Researcher: The starting design is an 84-residue minibinder against an archaeal haemin-degrading HemS/ChuX domain-containing protein.

Target: MLFDLLSDIVKIDDVLLIIKNNVAVSETRSNSLSIRQKEKWITIGDNDGPSHMHINSELITHAEFVEEQKPDLISFSIRFYDQNQERVIGAFFTKMYDLNNHLVVGRKKIYDDLNQKYGSKIKF

Starting design: NRPLTVEDLEEEPLDPFDLVLRILRAAGPGAIRRLLRVYRRRGLDAAVRFFERAVRREGFADVVARYSDRAIREGVAEIIRRLQ

Computed backbone of the complex, before any changes:
Amino acid sequence: MLFDLLSDIVKIDDVLLIIKNNVAVSETRSNSLSIRQKEKWITIGDNDGPSHMHINSELITHAEFVEEQKPDLISFSIRFYDQNQERVIGAFFTKMYDLNNHLVVGRKKIYDDLNQKYGSKIKF
Amino acid sequence: NRPLTVEDLEEEPLDPFDLVLRILRAAGPGAIRRLLRVYRRRGLDAAVRFFERAVRREGFADVVARYSDRAIREGVAEIIRRLQ
């Protein structure tokens, strides 16, 4: 279920995958990235490519679809958490709004279809 | 409906297109139209400088600093492409 969700996300263009700590934020755009799993390790991106990440699937305990009202728009994300309730990976949908500040219908549908497929709160 | 802050933009990862769009909207209702006018009169370099002045005026320099000059230029260019 974790691998299936991450695979569906990686297939969507213009999603920013975020790993963040106290000193750095790594932002990886989903476009043209591969994903695979061997044992506990989920790998996004090619090992011989410009970048890749290794995700220990045993340490992600749950995920949540989040729609957060910001002052100027609604932010659409999928957030992944460890056993200590710390957000360890975020998937943020970009280009959700057009120049008139209207939601791009096709992109909203993609987000909503995933939310319906997995539910808003997912335990692994 | 409170004003957009640097913290709001820092908390959400943004494609350069989204960043530029949100800052221009924060700069006021005519900012996108003025950007297009600057582009038509003086080209893309001038449009980028117009955006960068709006960034400084509105107080968003710290978040924009996380983006390369190329990324900002691409974000501005994409806004202009969609207007035409």
């Amino acid at each position: 279920m974790l691998f299936d969700l991450l695979s569906d996300i990686v297939k969507i263009d213009d999603v920013l995958l975020i790993i963040k700590n106290n000193v750095a934020v790594s932002e990886t755009r989903s476009n043209s990235l591969s994903i695979r799993q061997k044992e506990k390790w989920i790998t996004i991106g090619d090992n011989d490519g410009p970048s890749h990440m290794h995700i220990n699937s045993e340490l992600i305990t749950h995920a949540e679809f989040v729609e957060e009202q910001k002052p100027d728009l609604i932010s659409f994300s999928i957030r992944f958490y460890d056993q200590n309730q710390e957000r360890v990976i975020g998937a943020f949908f970009t280009k959700m709004y057009d120049l008139n500040n209207h939601l791009v219908v096709g992109r909203k549908k993609i987000y909503d279809d995933l939310n319906q497929k997995y539910g808003s709160k997912i335990k692994f | 409906n409170r004003p957009l802050t640097v913290e709001d933009l820092e908390e959400e990862p943004l494609d350069p297109f989204d960043l530029v769009l949100r800052i221009l909207r924060a700069a006021g209702p005519g900012a996108i139209r003025r950007l297009l006018r600057v582009y038509r009169r003086r080209g893309l370099d001038a449009a980028v400088r117009f955006f960068e002045r709006a960034v400084r005026r509105e107080g968003f320099a710290d978040v924009v600093a996380r983006y390369s000059d190329r990324a900002i230029r691409e974000g501005v260019a994409e806004i202009i492409r969609r207007l035409q």

How does it sit?

Modeller: All structures and binding outcomes here are computed predictions, not assay measurements. The binder's Arg2, Leu4 and Asp8 rest on the target's Pro71–Asp72 loop, while its Pro13 lies on the target's strand residues Leu16, Ile18 and Phe92. Binder helices 2 and 6 gather around the target's Leu99, and several salt bridges span the interface.

Researcher: What does histidine in place of Phe17 do?

Modeller: It gives a far poorer predicted binder. Phe17, in helix 2, lies against the target's Lys95 and Leu99, whereas the variant has no reliable placement. The smaller, more polar ring probably suits those hydrocarbon surfaces less well.

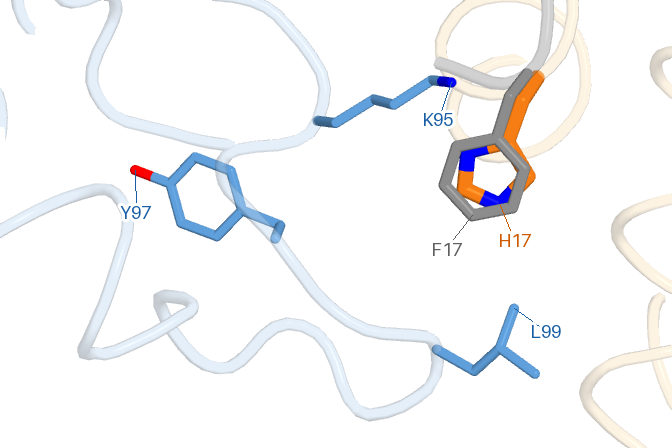
Histidine (orange) in place of Phe17 (gray), with the target's Lys95, Tyr97 and Leu99 (blue). Dashes in these pictures mark polar contacts in a single prediction; the text follows the consensus of the predictions, so the two can differ.

Researcher: And alanine in place of Arg2, with aspartate in place of Glu11?

Modeller: That variant is a poorer predicted binder. Both are loop positions. Alanine only grazes the target's Pro71, where arginine rests, and the shorter aspartate loses glutamate's salt bridge to the target's Lys70. Either loss could contribute.

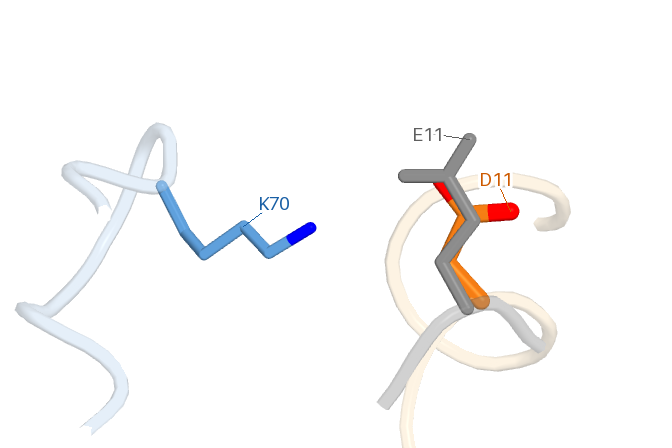
Aspartate in place of Glu11, with the target's Lys70.

Researcher: What about methionine in place of Asp18?

Modeller: The result is a much poorer predicted binder, with no dependable pose. From helix 2, Asp18 hydrogen-bonds to the backbone of the target's Lys95. Methionine is a weak acceptor, so it probably forfeits that anchor.

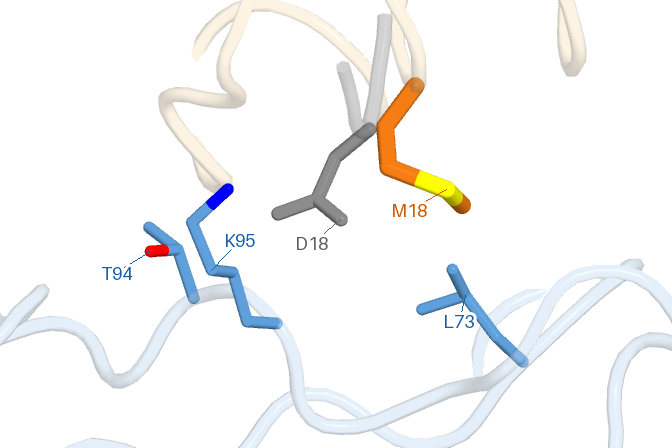
Methionine in place of Asp18, with the target's Leu73, Thr94 and Lys95.

Researcher: Suppose we have methionine in place of Arg2, tyrosine in place of Leu21 and valine in place of Arg22?

Modeller: Together they make a far poorer predicted binder, whose position is uncertain. In helix 2, Leu21 touches the target's Leu99, while Arg22 pairs with the target's Asp72 and leans on its Leu73. Valine cannot form that salt bridge and tyrosine may crowd the site, but neither effect is separable from the change at Arg2.

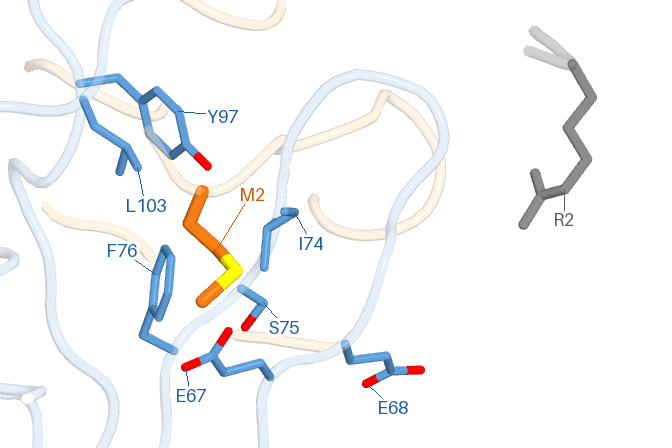
Methionine in place of Arg2, overlaid on the earlier design's pose, with target residues including Glu67, Glu68 and Phe76.

Researcher: How does tryptophan in place of Asp18 fare?

Modeller: It too is a much poorer predicted binder that cannot be placed reliably. Like methionine, tryptophan lacks the carboxylate, which again suggests that the bond to the target's Lys95 backbone matters.

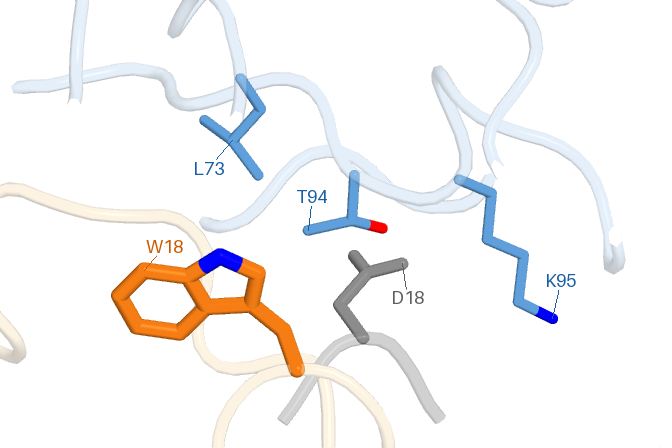
Tryptophan in place of Asp18, with the target's Leu73, Thr94 and Lys95.

Researcher: And valine in place of Pro3, leucine in place of Phe17 and proline in place of Leu21?

Modeller: This is a poorer predicted binder. The loop valine newly brushes the target's Pro71. Leucine keeps phenylalanine's contact with the target's Lys95 but misses its Leu99. Proline still reaches Leu99, though it may strain helix 2.

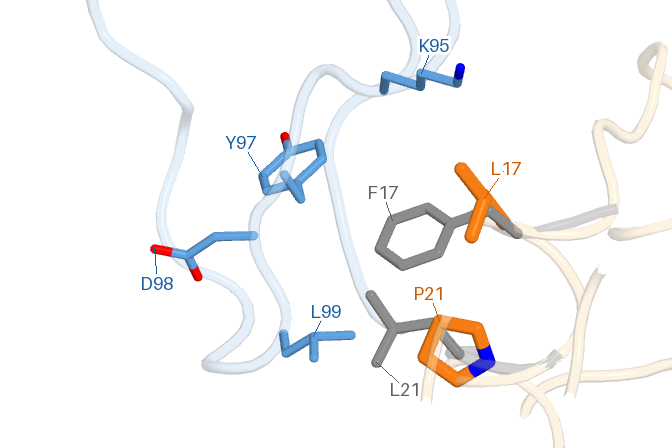
Leucine in place of Phe17 and proline in place of Leu21, with the target's Lys95, Tyr97, Asp98 and Leu99.

Researcher: What happens with alanine in place of Leu83?

Modeller: It yields a better predicted binder, which becomes the current lead. Leu83, in helix 6, presses on the target's Leu99, which alanine hardly reaches. The binder's Arg82 also comes near the target's like-charged Lys95. These contacts don't explain the gain, though relief of crowding is possible.

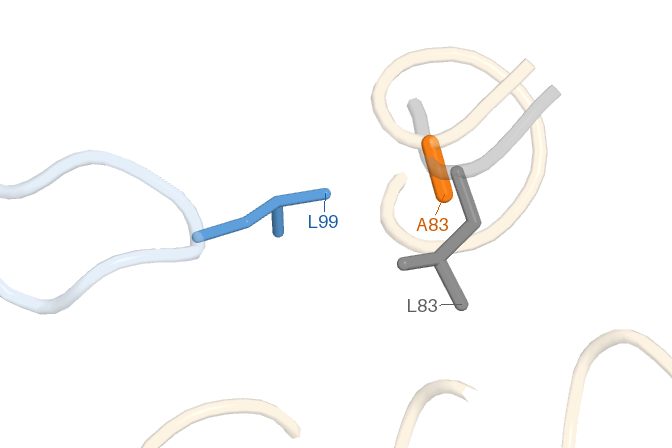
Alanine in place of Leu83, with the target's Leu99.

Researcher: On that lead, what of alanine in place of Pro13, alanine in place of Arg82 and leucine in place of Ala83?

Modeller: A far poorer predicted binder results. Ala13 keeps proline's hydrophobic partners but loses the target's Glu27. Ala82 and Leu83 both touch the target's Leu99, and the binder's Glu78 gains a salt bridge to the target's Lys95. A looser loop without proline, or the restored leucine, may outweigh that gain.

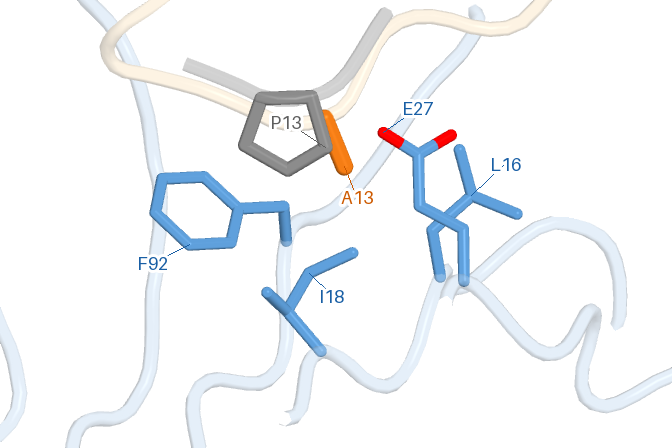
Alanine in place of Pro13, with the target's Leu16, Ile18, Glu27 and Phe92.

Researcher: Consider isoleucine in place of Arg2, glutamine in place of Asp15 and lysine in place of Arg22.

Modeller: That is a much poorer predicted binder, lacking a trustworthy pose. Asp15, in the loop before helix 2, forms a salt bridge with the target's Arg29, which neutral glutamine cannot do. Lysine keeps Arg22's charge but may meet the target's Asp72 less well. No single cause is isolated.

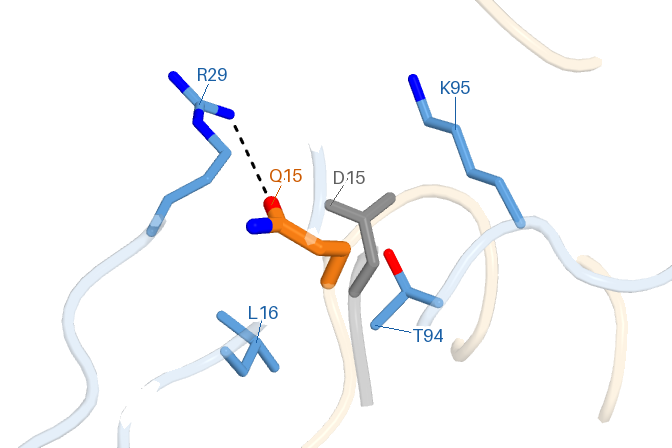
Glutamine in place of Asp15, with the target's Leu16, Arg29, Thr94 and Lys95.

Researcher: What about glutamate in place of Asp18, lysine in place of Arg82 and leucine in place of Ala83?

Modeller: Again, a far poorer predicted binder. Glutamate keeps the bond to the target's Lys95 backbone but leaves its Thr94, and the binder's Asp15 loses its salt bridge. Lys82 and Leu83 both contact the target's Leu99. The longer acid may shift the fit, although restoring leucine also undoes an earlier gain.

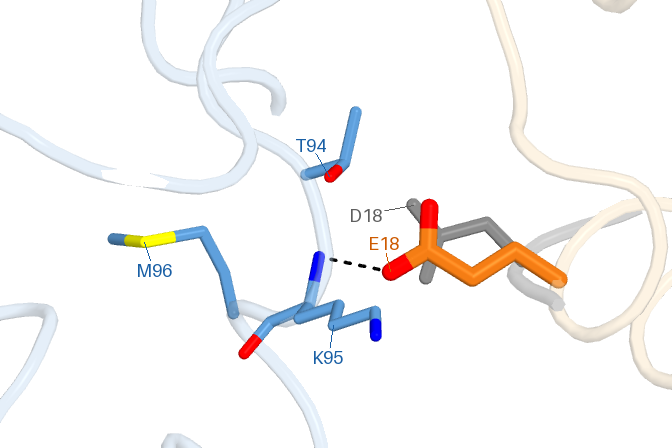
Glutamate in place of Asp18, with the target's Thr94, Lys95 and Met96.

Researcher: And lysine in place of Arg66?

Modeller: Predicted binding is about the same, so the current lead stays. Arg66, in helix 5, forms a salt bridge with the target's Glu27, while lysine makes no lasting contact. That bridge seems dispensable, at least when the charge remains.

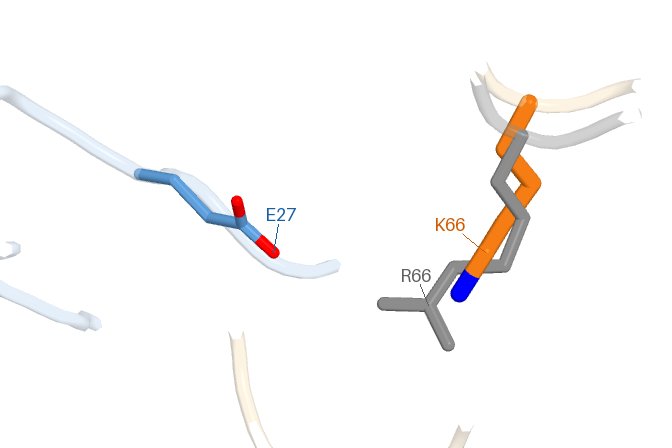
Lysine in place of Arg66, with the target's Glu27.

Researcher: How about tyrosine in place of Asp15 and tryptophan in place of Phe17?

Modeller: The pair makes a much poorer predicted binder. Tyrosine reaches the target's Leu16 and hydrogen-bonds to its Arg29, but the salt bridge goes, as does the binder's Pro13 contact with Leu16. Tryptophan retains the target's Lys95 and loses its Leu99. The larger rings may simply fit badly.

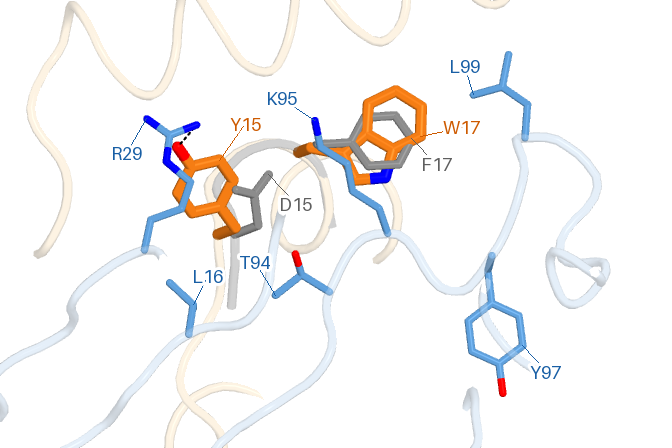
Tyrosine in place of Asp15 and tryptophan in place of Phe17, with target residues including Leu16, Arg29, Lys95 and Leu99.

Researcher: And lysine in place of Phe17, with histidine in place of Arg22?

Modeller: This variant is a far poorer predicted binder, with no clear placement. Lysine puts a positive charge where phenylalanine meets the target's Lys95, and mostly neutral histidine is a weak partner for its Asp72. Either could be responsible.

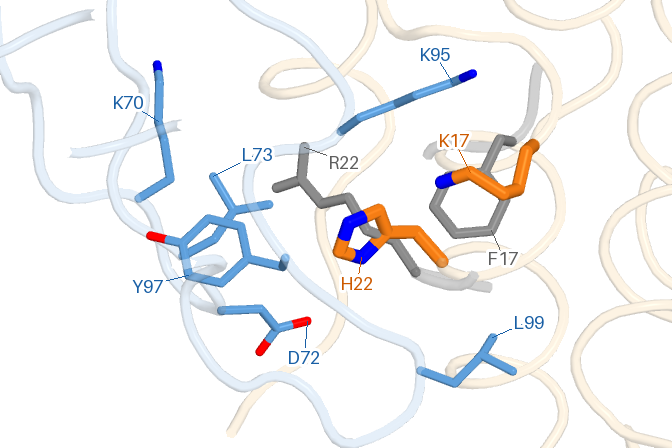
Histidine in place of Arg22 and lysine in place of Phe17, with target residues including Asp72, Leu73, Lys95 and Leu99.

Researcher: What comes of aspartate in place of Glu11 and arginine in place of Asp62?

Modeller: They give a better predicted binder, now the current lead. Asp11 gives up the salt bridge to the target's Lys70 but also escapes its like-charged Glu68, while the binder's Glu12 moves from the target's Ser75 and Phe92 onto Lys70. Position 62, in helix 5, has no persistent contact either way. Its charge reversal might help at a distance, but neither substitution appears alone.

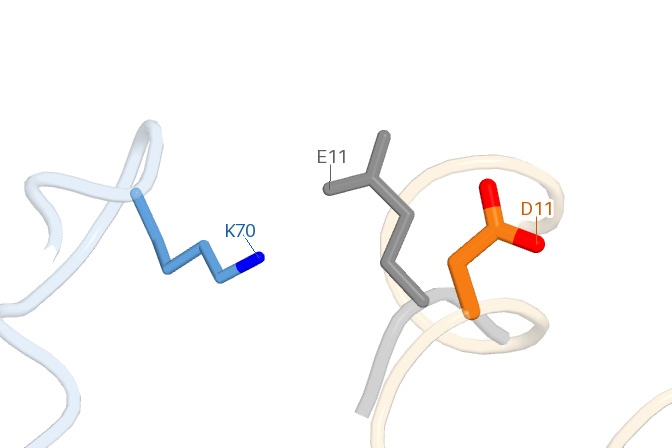
Aspartate in place of Glu11, with the target's Lys70.

Researcher: And glycine in place of Asn1, glutamate in place of Leu44 and phenylalanine in place of Tyr67?

Modeller: This one is a better predicted binder and takes over as the current lead. Asn1 has a backbone hydrogen bond with the target's Pro71, which glycine merely skims. Positions 44, in helix 4, and 67, in a loop, stay off the interface, and the binder's Glu12 loses the target's Lys70. The contacts leave the improvement unexplained.

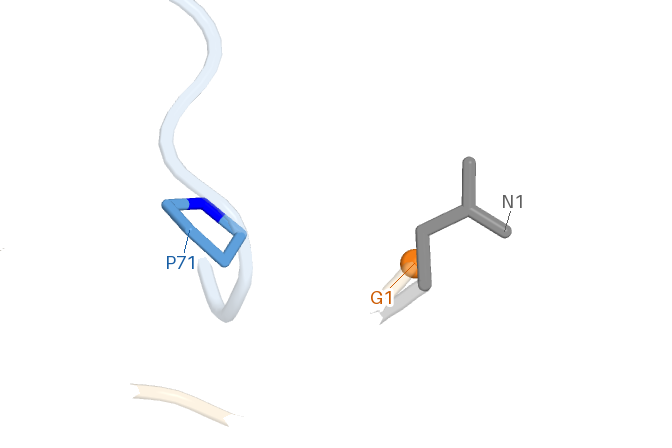
Glycine in place of Asn1, with the target's Pro71.

Researcher: What does leucine in place of Arg66 do?

Modeller: It produces a far poorer predicted binder. The bridge to the target's Glu27 disappears, but lysine loses it harmlessly, so charge or polarity probably matters more. The binder's N-terminal stretch also shifts: Arg2 and Leu4 leave the target's Pro71, while Glu10 and Asp11 engage the target's Lys20.

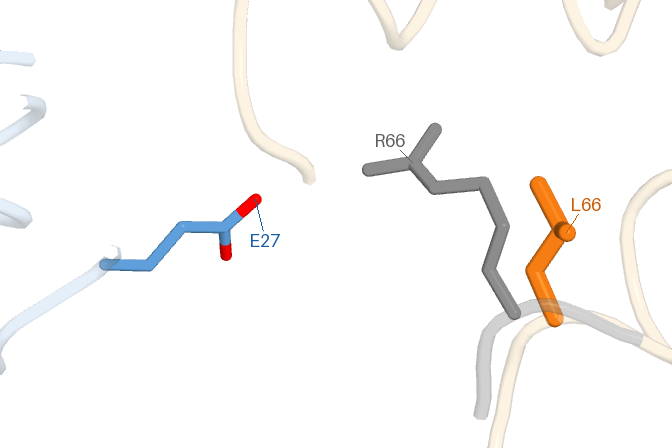
Leucine in place of Arg66, with the target's Glu27.

Researcher: And lysine in place of Leu4?

Modeller: That is a much poorer predicted binder. Leu4 nestles against the target's Pro71 and Asp72. Lysine holds neither, despite its charge complementing the aspartate, and the binder's Arg2 also lets go of Pro71. Hydrophobic packing appears to secure this loop.

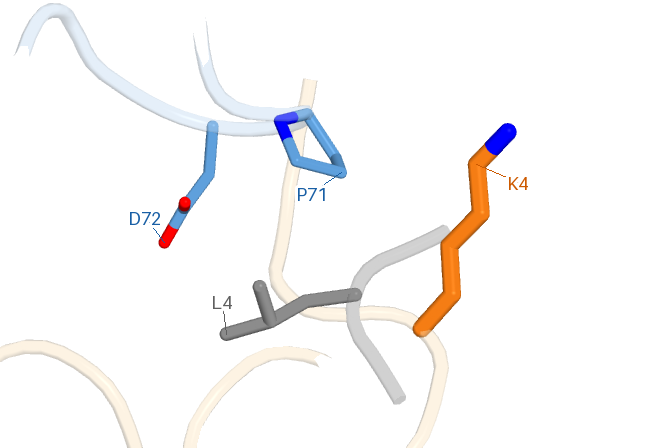
Lysine in place of Leu4, with the target's Pro71 and Asp72.

Researcher: Which design is best overall?

Modeller: The current lead, a far better predicted binder than the start. It carries Gly1, Asp11, Glu44, Arg62, Phe67 and Ala83.

Final design: GRPLTVEDLEDEPLDPFDLVLRILRAAGPGAIRRLLRVYRRRGEDAAVRFFERAVRREGFARVVARFSDRAIREGVAEIIRRAQ

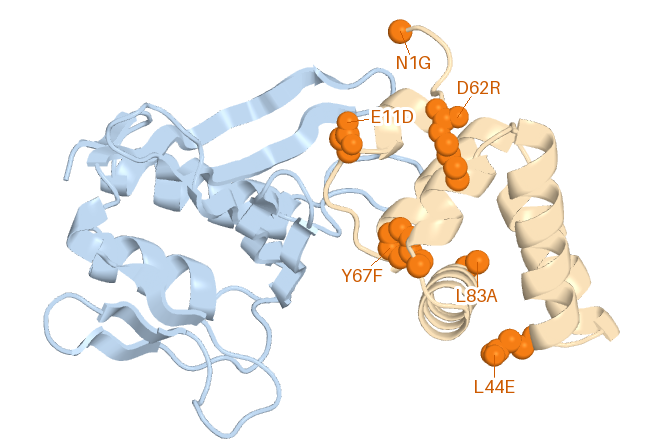
The final complex, with the target pale blue, the binder pale orange and side chains differing from the start as orange spheres.

Researcher: What does this target want from a binder?

Modeller: Judging from single substitutions, the predictions favor hydrophobic Leu4 on the target's Pro71, Phe17 across its Lys95 and Leu99, and Asp18 bonded to its Lys95 backbone. They also favor a positive side chain at binder position 66 and alanine over leucine at 83.

Combined substitutions suggest, less firmly, keeping Pro13 on the target's Ile18 and Phe92, Asp15 paired with its Arg29, Leu21 against its Leu99, and Arg22 paired with its Asp72. On the binder, the predictions argue against lysine at 4, polar replacements at 17, bulky uncharged side chains at 18 and leucine at 66.